# Side-chain variants of a minibinder against an archaeal HIT family protein

A proline sits in a loop of the target, an archaeal HIT family protein, flanked by an isoleucine and a valine and close to the nonpolar side chains of a helix. The starting design, a 79-residue minibinder, laid its first two helices across this patch. Every structure and outcome below is a computed view of the interface, and none was measured in an experiment.

Target sequence: MALTPDKINAIKAQLADLSPEQQQEKLQEIMASLPPEDQEELTGGKQQCPFCLMVEGKIPVKKVYEDADSIAILDINPANKGHLLLFPKKHYAMMAQMGDAEAGKLYAAANKLSKAVFEALNAAGSNIIVGNGAIAGQRAPHALINIIPRFEGDKVVVGWNAVKIEESEMEDIANKISAKIPKEKPKEEPKPVIKRYDVKTQPFRLP

Starting binder: GLSPGALRALRRRALRDLRQLLDIAEEVFEANGGNYIPPIILYYVEQHAREAMEAFKDGSSPEFEYLIARYERFMRRVQ

A model of the two together, with the target as the first chain:
Amino acid sequence: MALTPDKINAIKAQLADLSPEQQQEKLQEIMASLPPEDQEELTGGKQQCPFCLMVEGKIPVKKVYEDADSIAILDINPANKGHLLLFPKKHYAMMAQMGDAEAGKLYAAANKLSKAVFEALNAAGSNIIVGNGAIAGQRAPHALINIIPRFEGDKVVVGWNAVKIEESEMEDIANKISAKIPKEKPKEEPKPVIKRYDVKTQPFRLP
Amino acid sequence: GLSPGALRALRRRALRDLRQLLDIAEEVFEANGGNYIPPIILYYVEQHAREAMEAFKDGSSPEFEYLIARYERFMRRVQ
């Protein structure tokens, strides 16, 4: 959802009468508290996104993969050696905003890269991680897949403590989630407009 | 130890990359009214400044001194 004029004016009010140094600090705080979509709108979108600048070749990166729709680079602040960042060339503020087909292609690239990194570094395993939103660890307003090779004894922490949910609440949650999933009718294939086979032409033959 | 030719190549690459990053970082900072720069760009600027300083730990050049001074001025503006 785009920032409203009221939200923009509130941000301007917070910056009023601040020195340039104070404005930088305050704006960083404001950016960190906004959803990625609002961060994008406040900063002017694609033109100032660091990942878009990387796609344009304006930030020197260690690129390991590129196809028509995506690029992968080594993370400059890696969780482990070989930590890759894979992202679409087209700007999406979050991966959840991508259409299903585009997200599917991006994940297919992630799968190939995970295998390549695993083999190249003789890793013991790999994680493929997406954060949608700041609470889930997303730090920039550009859709991003983390590919992290794992090694015995590494210091990467991925996991959670289990929580207990009562059975009736579990059923309620399941119903609520199912209700939000779009239902697509099976697509009927168009019937071909096929001439009857009483045409005197023979079946096509290869030379 | 690198060979003298390999060291020259490393130094040339380090300065080229630092210059490119400072160019874009300053451009982005100015586009935001001199008020904001995305933290990931700062990480790249700092990393490439460190790489240049390591490449020149036992030497210097006018371009190196210029770029490090430029880097230090930029970081004071954004911090």

Each trial made one mutation in the baseline, the best binder up to that point.

## Trial 1: I to W at position 24

Predicted binding worsened sharply with I to W at position 24. The isoleucine, in the binder's first helix, had rested against target L53 and K58, whereas the tryptophan variant could not be placed reliably. The indole was probably too bulky for that space, and the mutation was dropped.

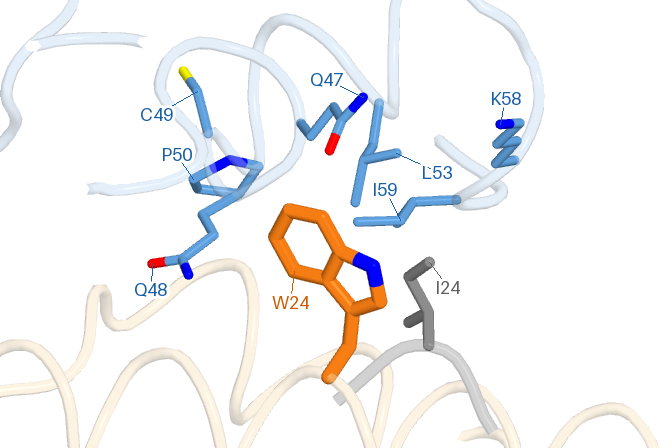
I to W at position 24, with the old side chain in gray, the new one in orange and target residues, including L53, K58 and I59, in blue. Each close-up shows one of several predicted models, with close polar atoms joined by dashes; the text follows the consensus of the predictions, so the two can differ.

## Trial 2: I to E at position 24

With I to E at position 24, the modelled binder held the target about as firmly. Glutamate still lay against target L53 and K58, perhaps using its methylene groups for packing while the lysine offset its charge. Binder H48 gained packing and a backbone hydrogen bond at target P60, which binder Q20 stopped touching. The baseline kept isoleucine.

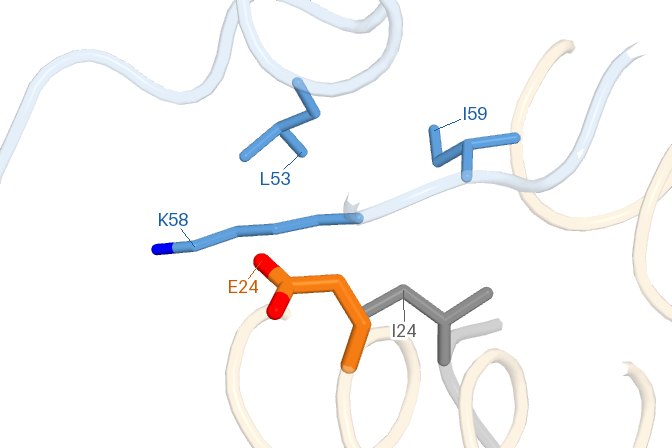
I to E at position 24, beside target L53, K58 and I59.

## Trial 3: D to S at position 17

The D to S mutation at position 17 greatly reduced predicted affinity. The first-helix aspartate had touched target P60, and with serine no dependable binding mode emerged. Serine is shorter and uncharged, but the proline contact alone did not explain so large a loss. Aspartate stayed.

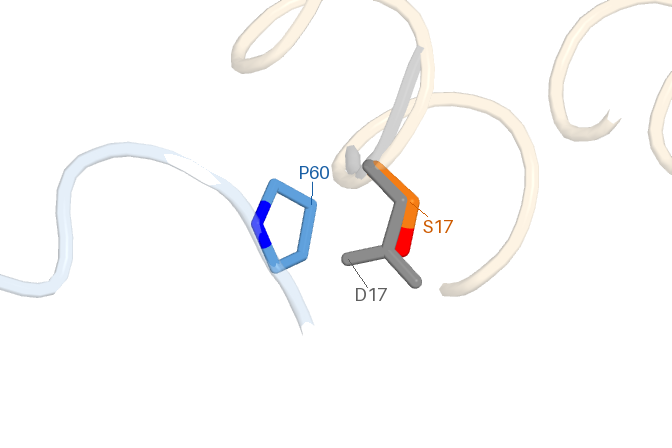
D to S at position 17 near target P60, with the variant overlaid on the baseline pose.

## Trial 4: D to L at position 17

For D to L at position 17, the prediction was much weaker affinity. Leucine might seem a natural partner for the ring of target P60, which aspartate had contacted, yet the binder's placement became uncertain. Taken with serine, this suggested a role for the carboxylate beyond packing, and the baseline was unchanged.

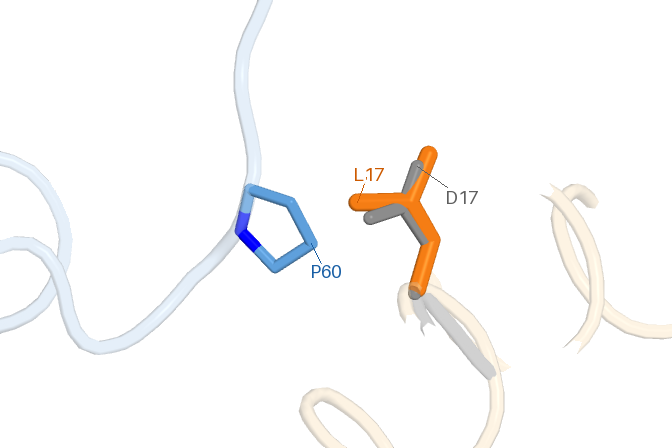
D to L at position 17, superimposed on the baseline pose next to target P60.

## Trial 5: Y to L at position 36

On this prediction, Y to L at position 36 would make binding little different. The tyrosine, in a binder loop, had contacted target L27, Q28, M31 and T43 and made a backbone hydrogen bond to Q24. Leucine only grazed target L15, the binder shifted, and its I41 left target I59. The tyrosine's contacts therefore seemed dispensable, although the mutation was not adopted.

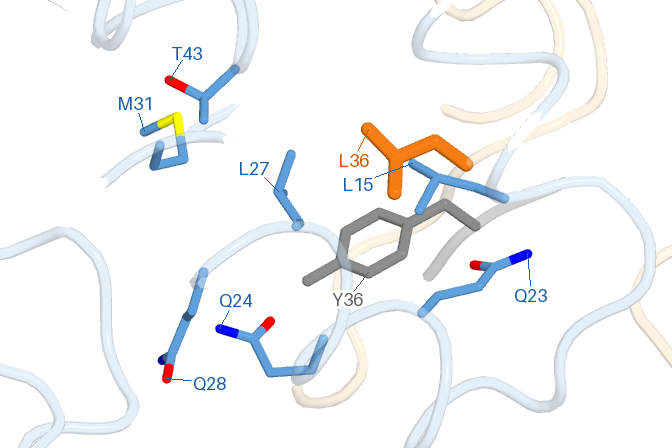
Y to L at position 36, with target residues including L15, Q24, L27 and M31.

## Trial 6: I to L at position 24

Predicted binding improved with I to L at position 24. Leucine kept target L53 and K58 and also reached I59, so moving the branch one carbon outward may have fitted this nonpolar patch better. Binder V28 met target Q48, and binder N32 formed a hydrogen bond to target K12. Binder Y36 gave up target Q24, Q28 and M31 for Q23. This variant became the baseline.

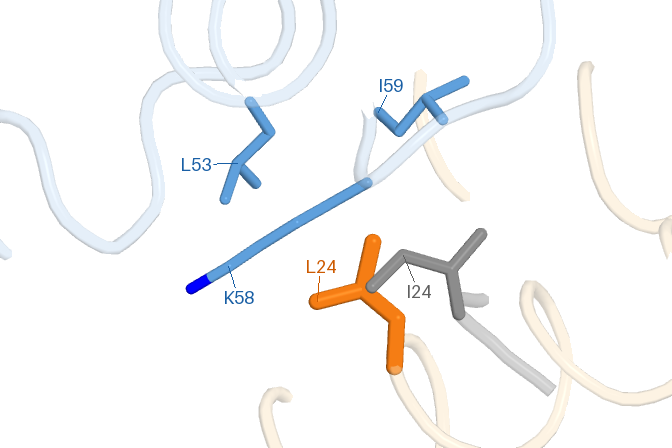
I to L at position 24, against target L53, K58 and I59.

## Trial 7: L to Y at position 21

With L to Y at position 21, the binder was expected to hold the target far less firmly. The first-helix leucine had nestled against target I59 and P60, but the tyrosine variant had no trustworthy placement. A long, rigid ring may not fit so close to the target loop. Leucine was retained.

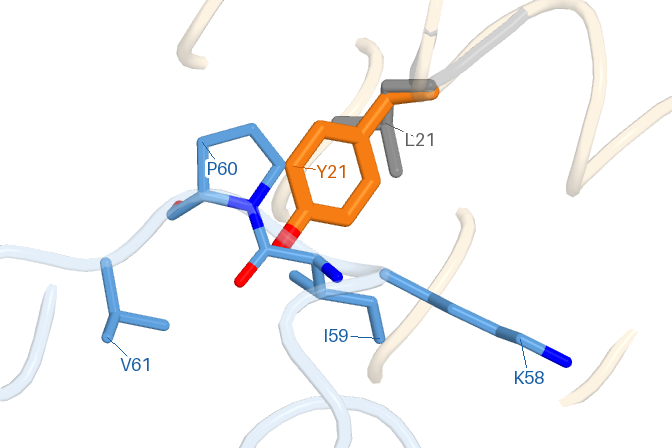
L to Y at position 21, overlaid on the baseline pose by target K58, I59, P60 and V61.

## Trial 8: Q to Y at position 47

The Q to Y mutation at position 47 enhanced computed affinity. From the binder's second helix, both side chains touched target I76, but the ring plausibly offered it a broader nonpolar face than the amide had. Binder I37 gained a backbone hydrogen bond to target Q24, and binder P39 moved from target Q24 to Q28. Binder N32 and Y36 lost target K12 and Q23, respectively. Y47 joined L24 in the baseline.

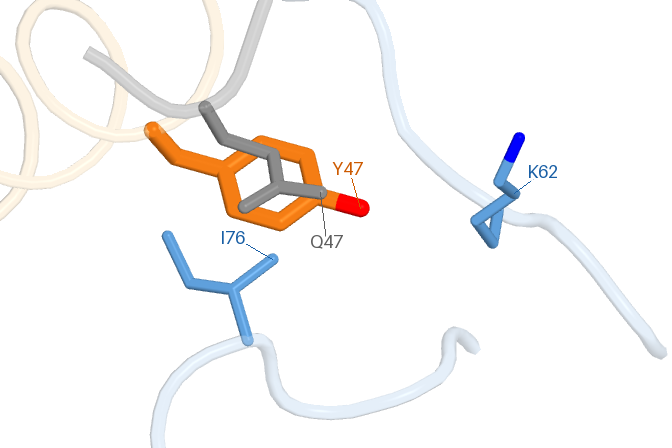
Q to Y at position 47, near target K62 and I76.

## Trial 9: I to W at position 41

For I to W at position 41, modelled affinity was much weaker. The second-helix isoleucine had contacted target P50. Tryptophan added target Q48, L53 and I59, with a hydrogen bond to the Q48 backbone, but the binder moved. Its Q20 lost the hydrogen bond to target G57, its L21 left target I59, and its L24 left target K58. The large ring seemed to gain contacts at the first helix's expense, and was set aside.

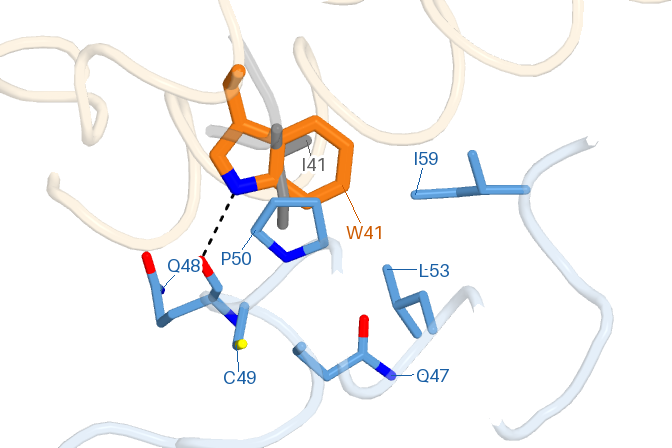
I to W at position 41, among target residues including Q48, P50, L53 and I59.

## Trial 10: Y to M at position 44

On this prediction, Y to M at position 44 would make binding far weaker. The second-helix tyrosine had spanned target M54, I59, V61 and I76, while methionine reached only I59 and I76. Binder I37 and H48 lost hydrogen bonds to target Q24 and P60, and binder P38 left target P50. A slender, flexible chain apparently could not fill the ring's place, so tyrosine stayed.

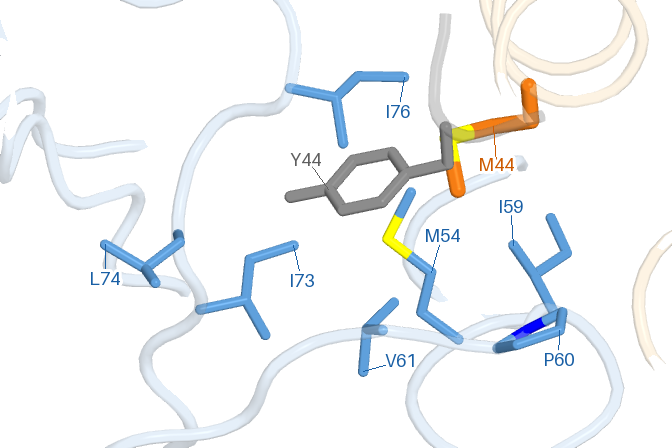
Y to M at position 44, with target residues including M54, I59, V61 and I76.

## Trial 11: L to F at position 24

Computed binding worsened greatly with L to F at position 24. Phenylalanine kept target L53 and K58 but lost I59, and the binder settled differently. Its I41 and Y43 picked up target L53 and I76, but its Q20 and N32 lost hydrogen bonds to target K58 and Q48, and its V28 also left Q48. As with tryptophan here, aromatic bulk seemed a poor fit. The baseline kept leucine.

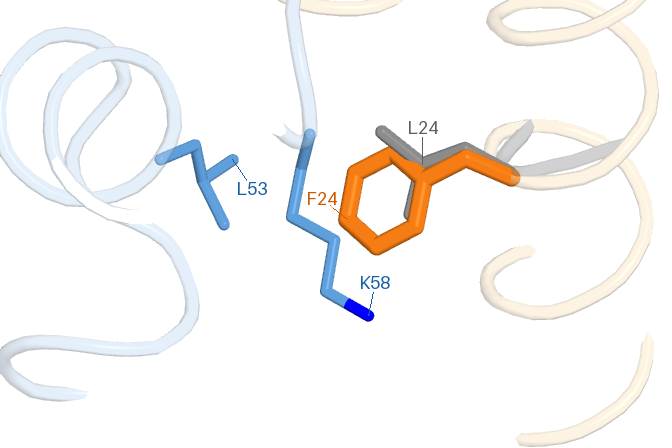
L to F at position 24 beside target L53 and K58, with the old binder overlaid on the new pose.

## Trial 12: V to L at position 78

With V to L at position 78, the modelled binder held the target about as firmly. This third-helix valine had only brushed target Q24, and leucine likewise skimmed E21, while binder P38 lost target P50. An extra carbon presumably mattered little at the edge of the interface, and the mutation was not carried forward.

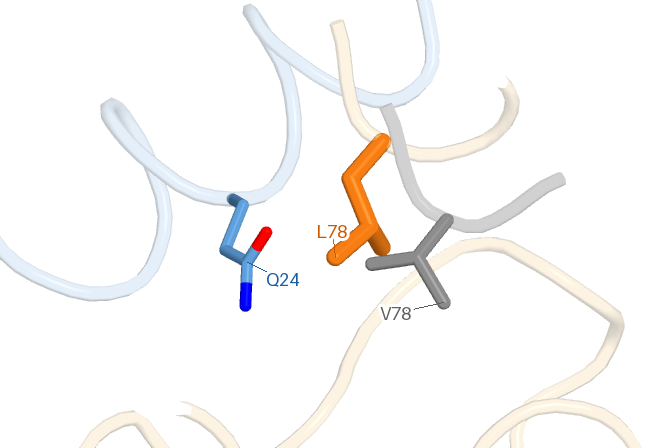
V to L at position 78, near target Q24.

## Trial 13: Y to R at position 47

The Y to R mutation at position 47 reduced predicted affinity. Arginine still touched target I76, but binder I37 lost its backbone hydrogen bond to target Q24. Like the original glutamine, a flexible chain with a polar tip probably covered the isoleucine less well than a ring. Tyrosine remained.

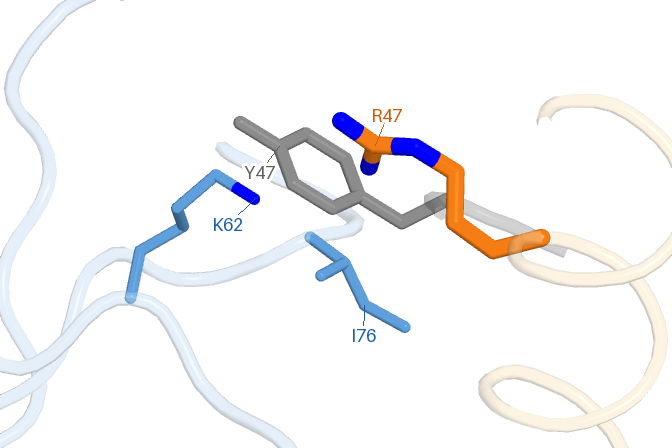
Y to R at position 47, alongside target K62 and I76.

## Trial 14: Y to W at position 44

For Y to W at position 44, the prediction was weaker affinity. Tryptophan preserved the contacts with target M54, I59, V61 and I76, which may be why it cost less than methionine. Binder N32, N35 and Y36 gained target K12, A16 and L15, while binder I37 and P39 lost target Q24 and Q28. These exchanges did not clearly explain the decline. The baseline kept tyrosine.

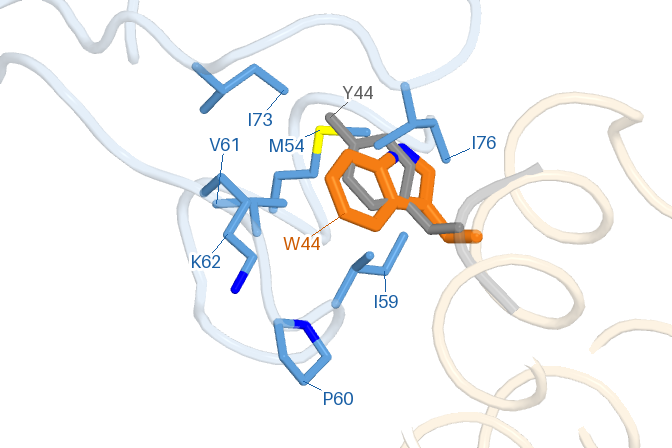
Y to W at position 44, facing target residues including M54, I59, V61 and I76.

## Trial 15: L to F at position 21

On this prediction, L to F at position 21 would make binding much weaker. Leucine's fit against target I59 and P60 gave way to an uncertain placement. Phenylalanine lacks tyrosine's hydroxyl yet fared similarly, pointing to the ring itself as the likely problem. The mutation was discarded.

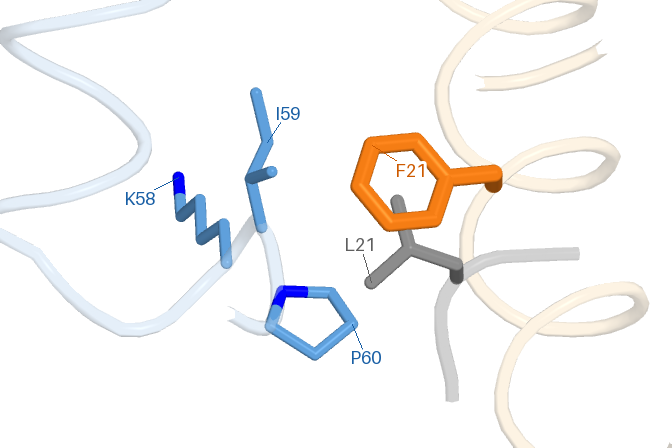
L to F at position 21, by target K58, I59 and P60.

## Trial 16: L to I at position 21

Predicted binding improved with L to I at position 21. Isoleucine touched the same target residues, I59 and P60, and binder P38 lost target P50, so the contacts did not account for the gain. Branching nearer the backbone may have matched the loop's shape more closely. The mutation was kept.

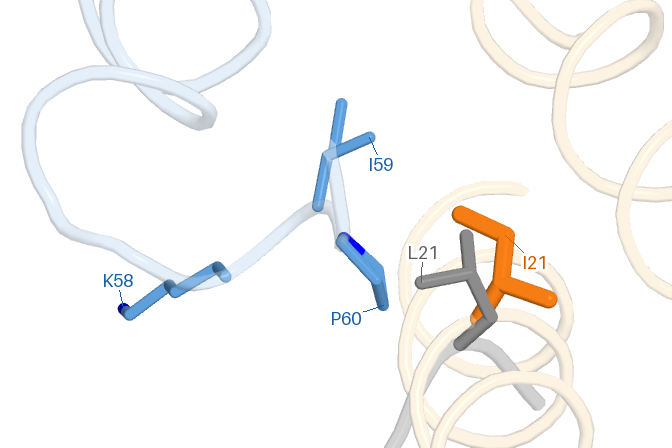
L to I at position 21, next to target K58, I59 and P60.

## The combined mutations at positions 21, 24 and 47

The best design carried L to I at position 21, I to L at position 24 and Q to Y at position 47. Its predicted binding was far better than the starting design's, and its interface was modelled with confidence.

Final binder: GLSPGALRALRRRALRDLRQILDLAEEVFEANGGNYIPPIILYYVEYHAREAMEAFKDGSSPEFEYLIARYERFMRRVQ

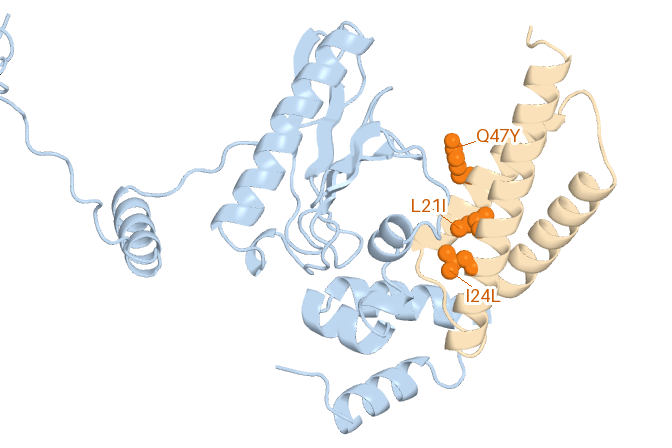
The whole final complex, with the target in pale blue, the binder in pale orange and the side chains that differ from the start as orange spheres.

## What this target wants from a binder

The predictions favored medium-sized aliphatic side chains on the binder's first helix: isoleucine at 21 against target I59 and P60, and leucine at 24 against target L53, K58 and I59. They also favored keeping binder D17 beside target P60, for reasons that remained unclear. On the second helix they preferred tyrosine, both at 44 across target M54, I59, V61 and I76 and at 47 over I76. Binder Q20, N32 and H48 supplied hydrogen bonds around this core but were never varied, while positions 36 and 78 accepted leucine with little effect.

The changes to avoid, on these predictions, were aromatic rings at binder positions 21 and 24, tryptophan in place of I41, serine or leucine at 17, methionine or tryptophan at 44, and arginine at 47. Matching the local shape appeared to count for more than adding bulk.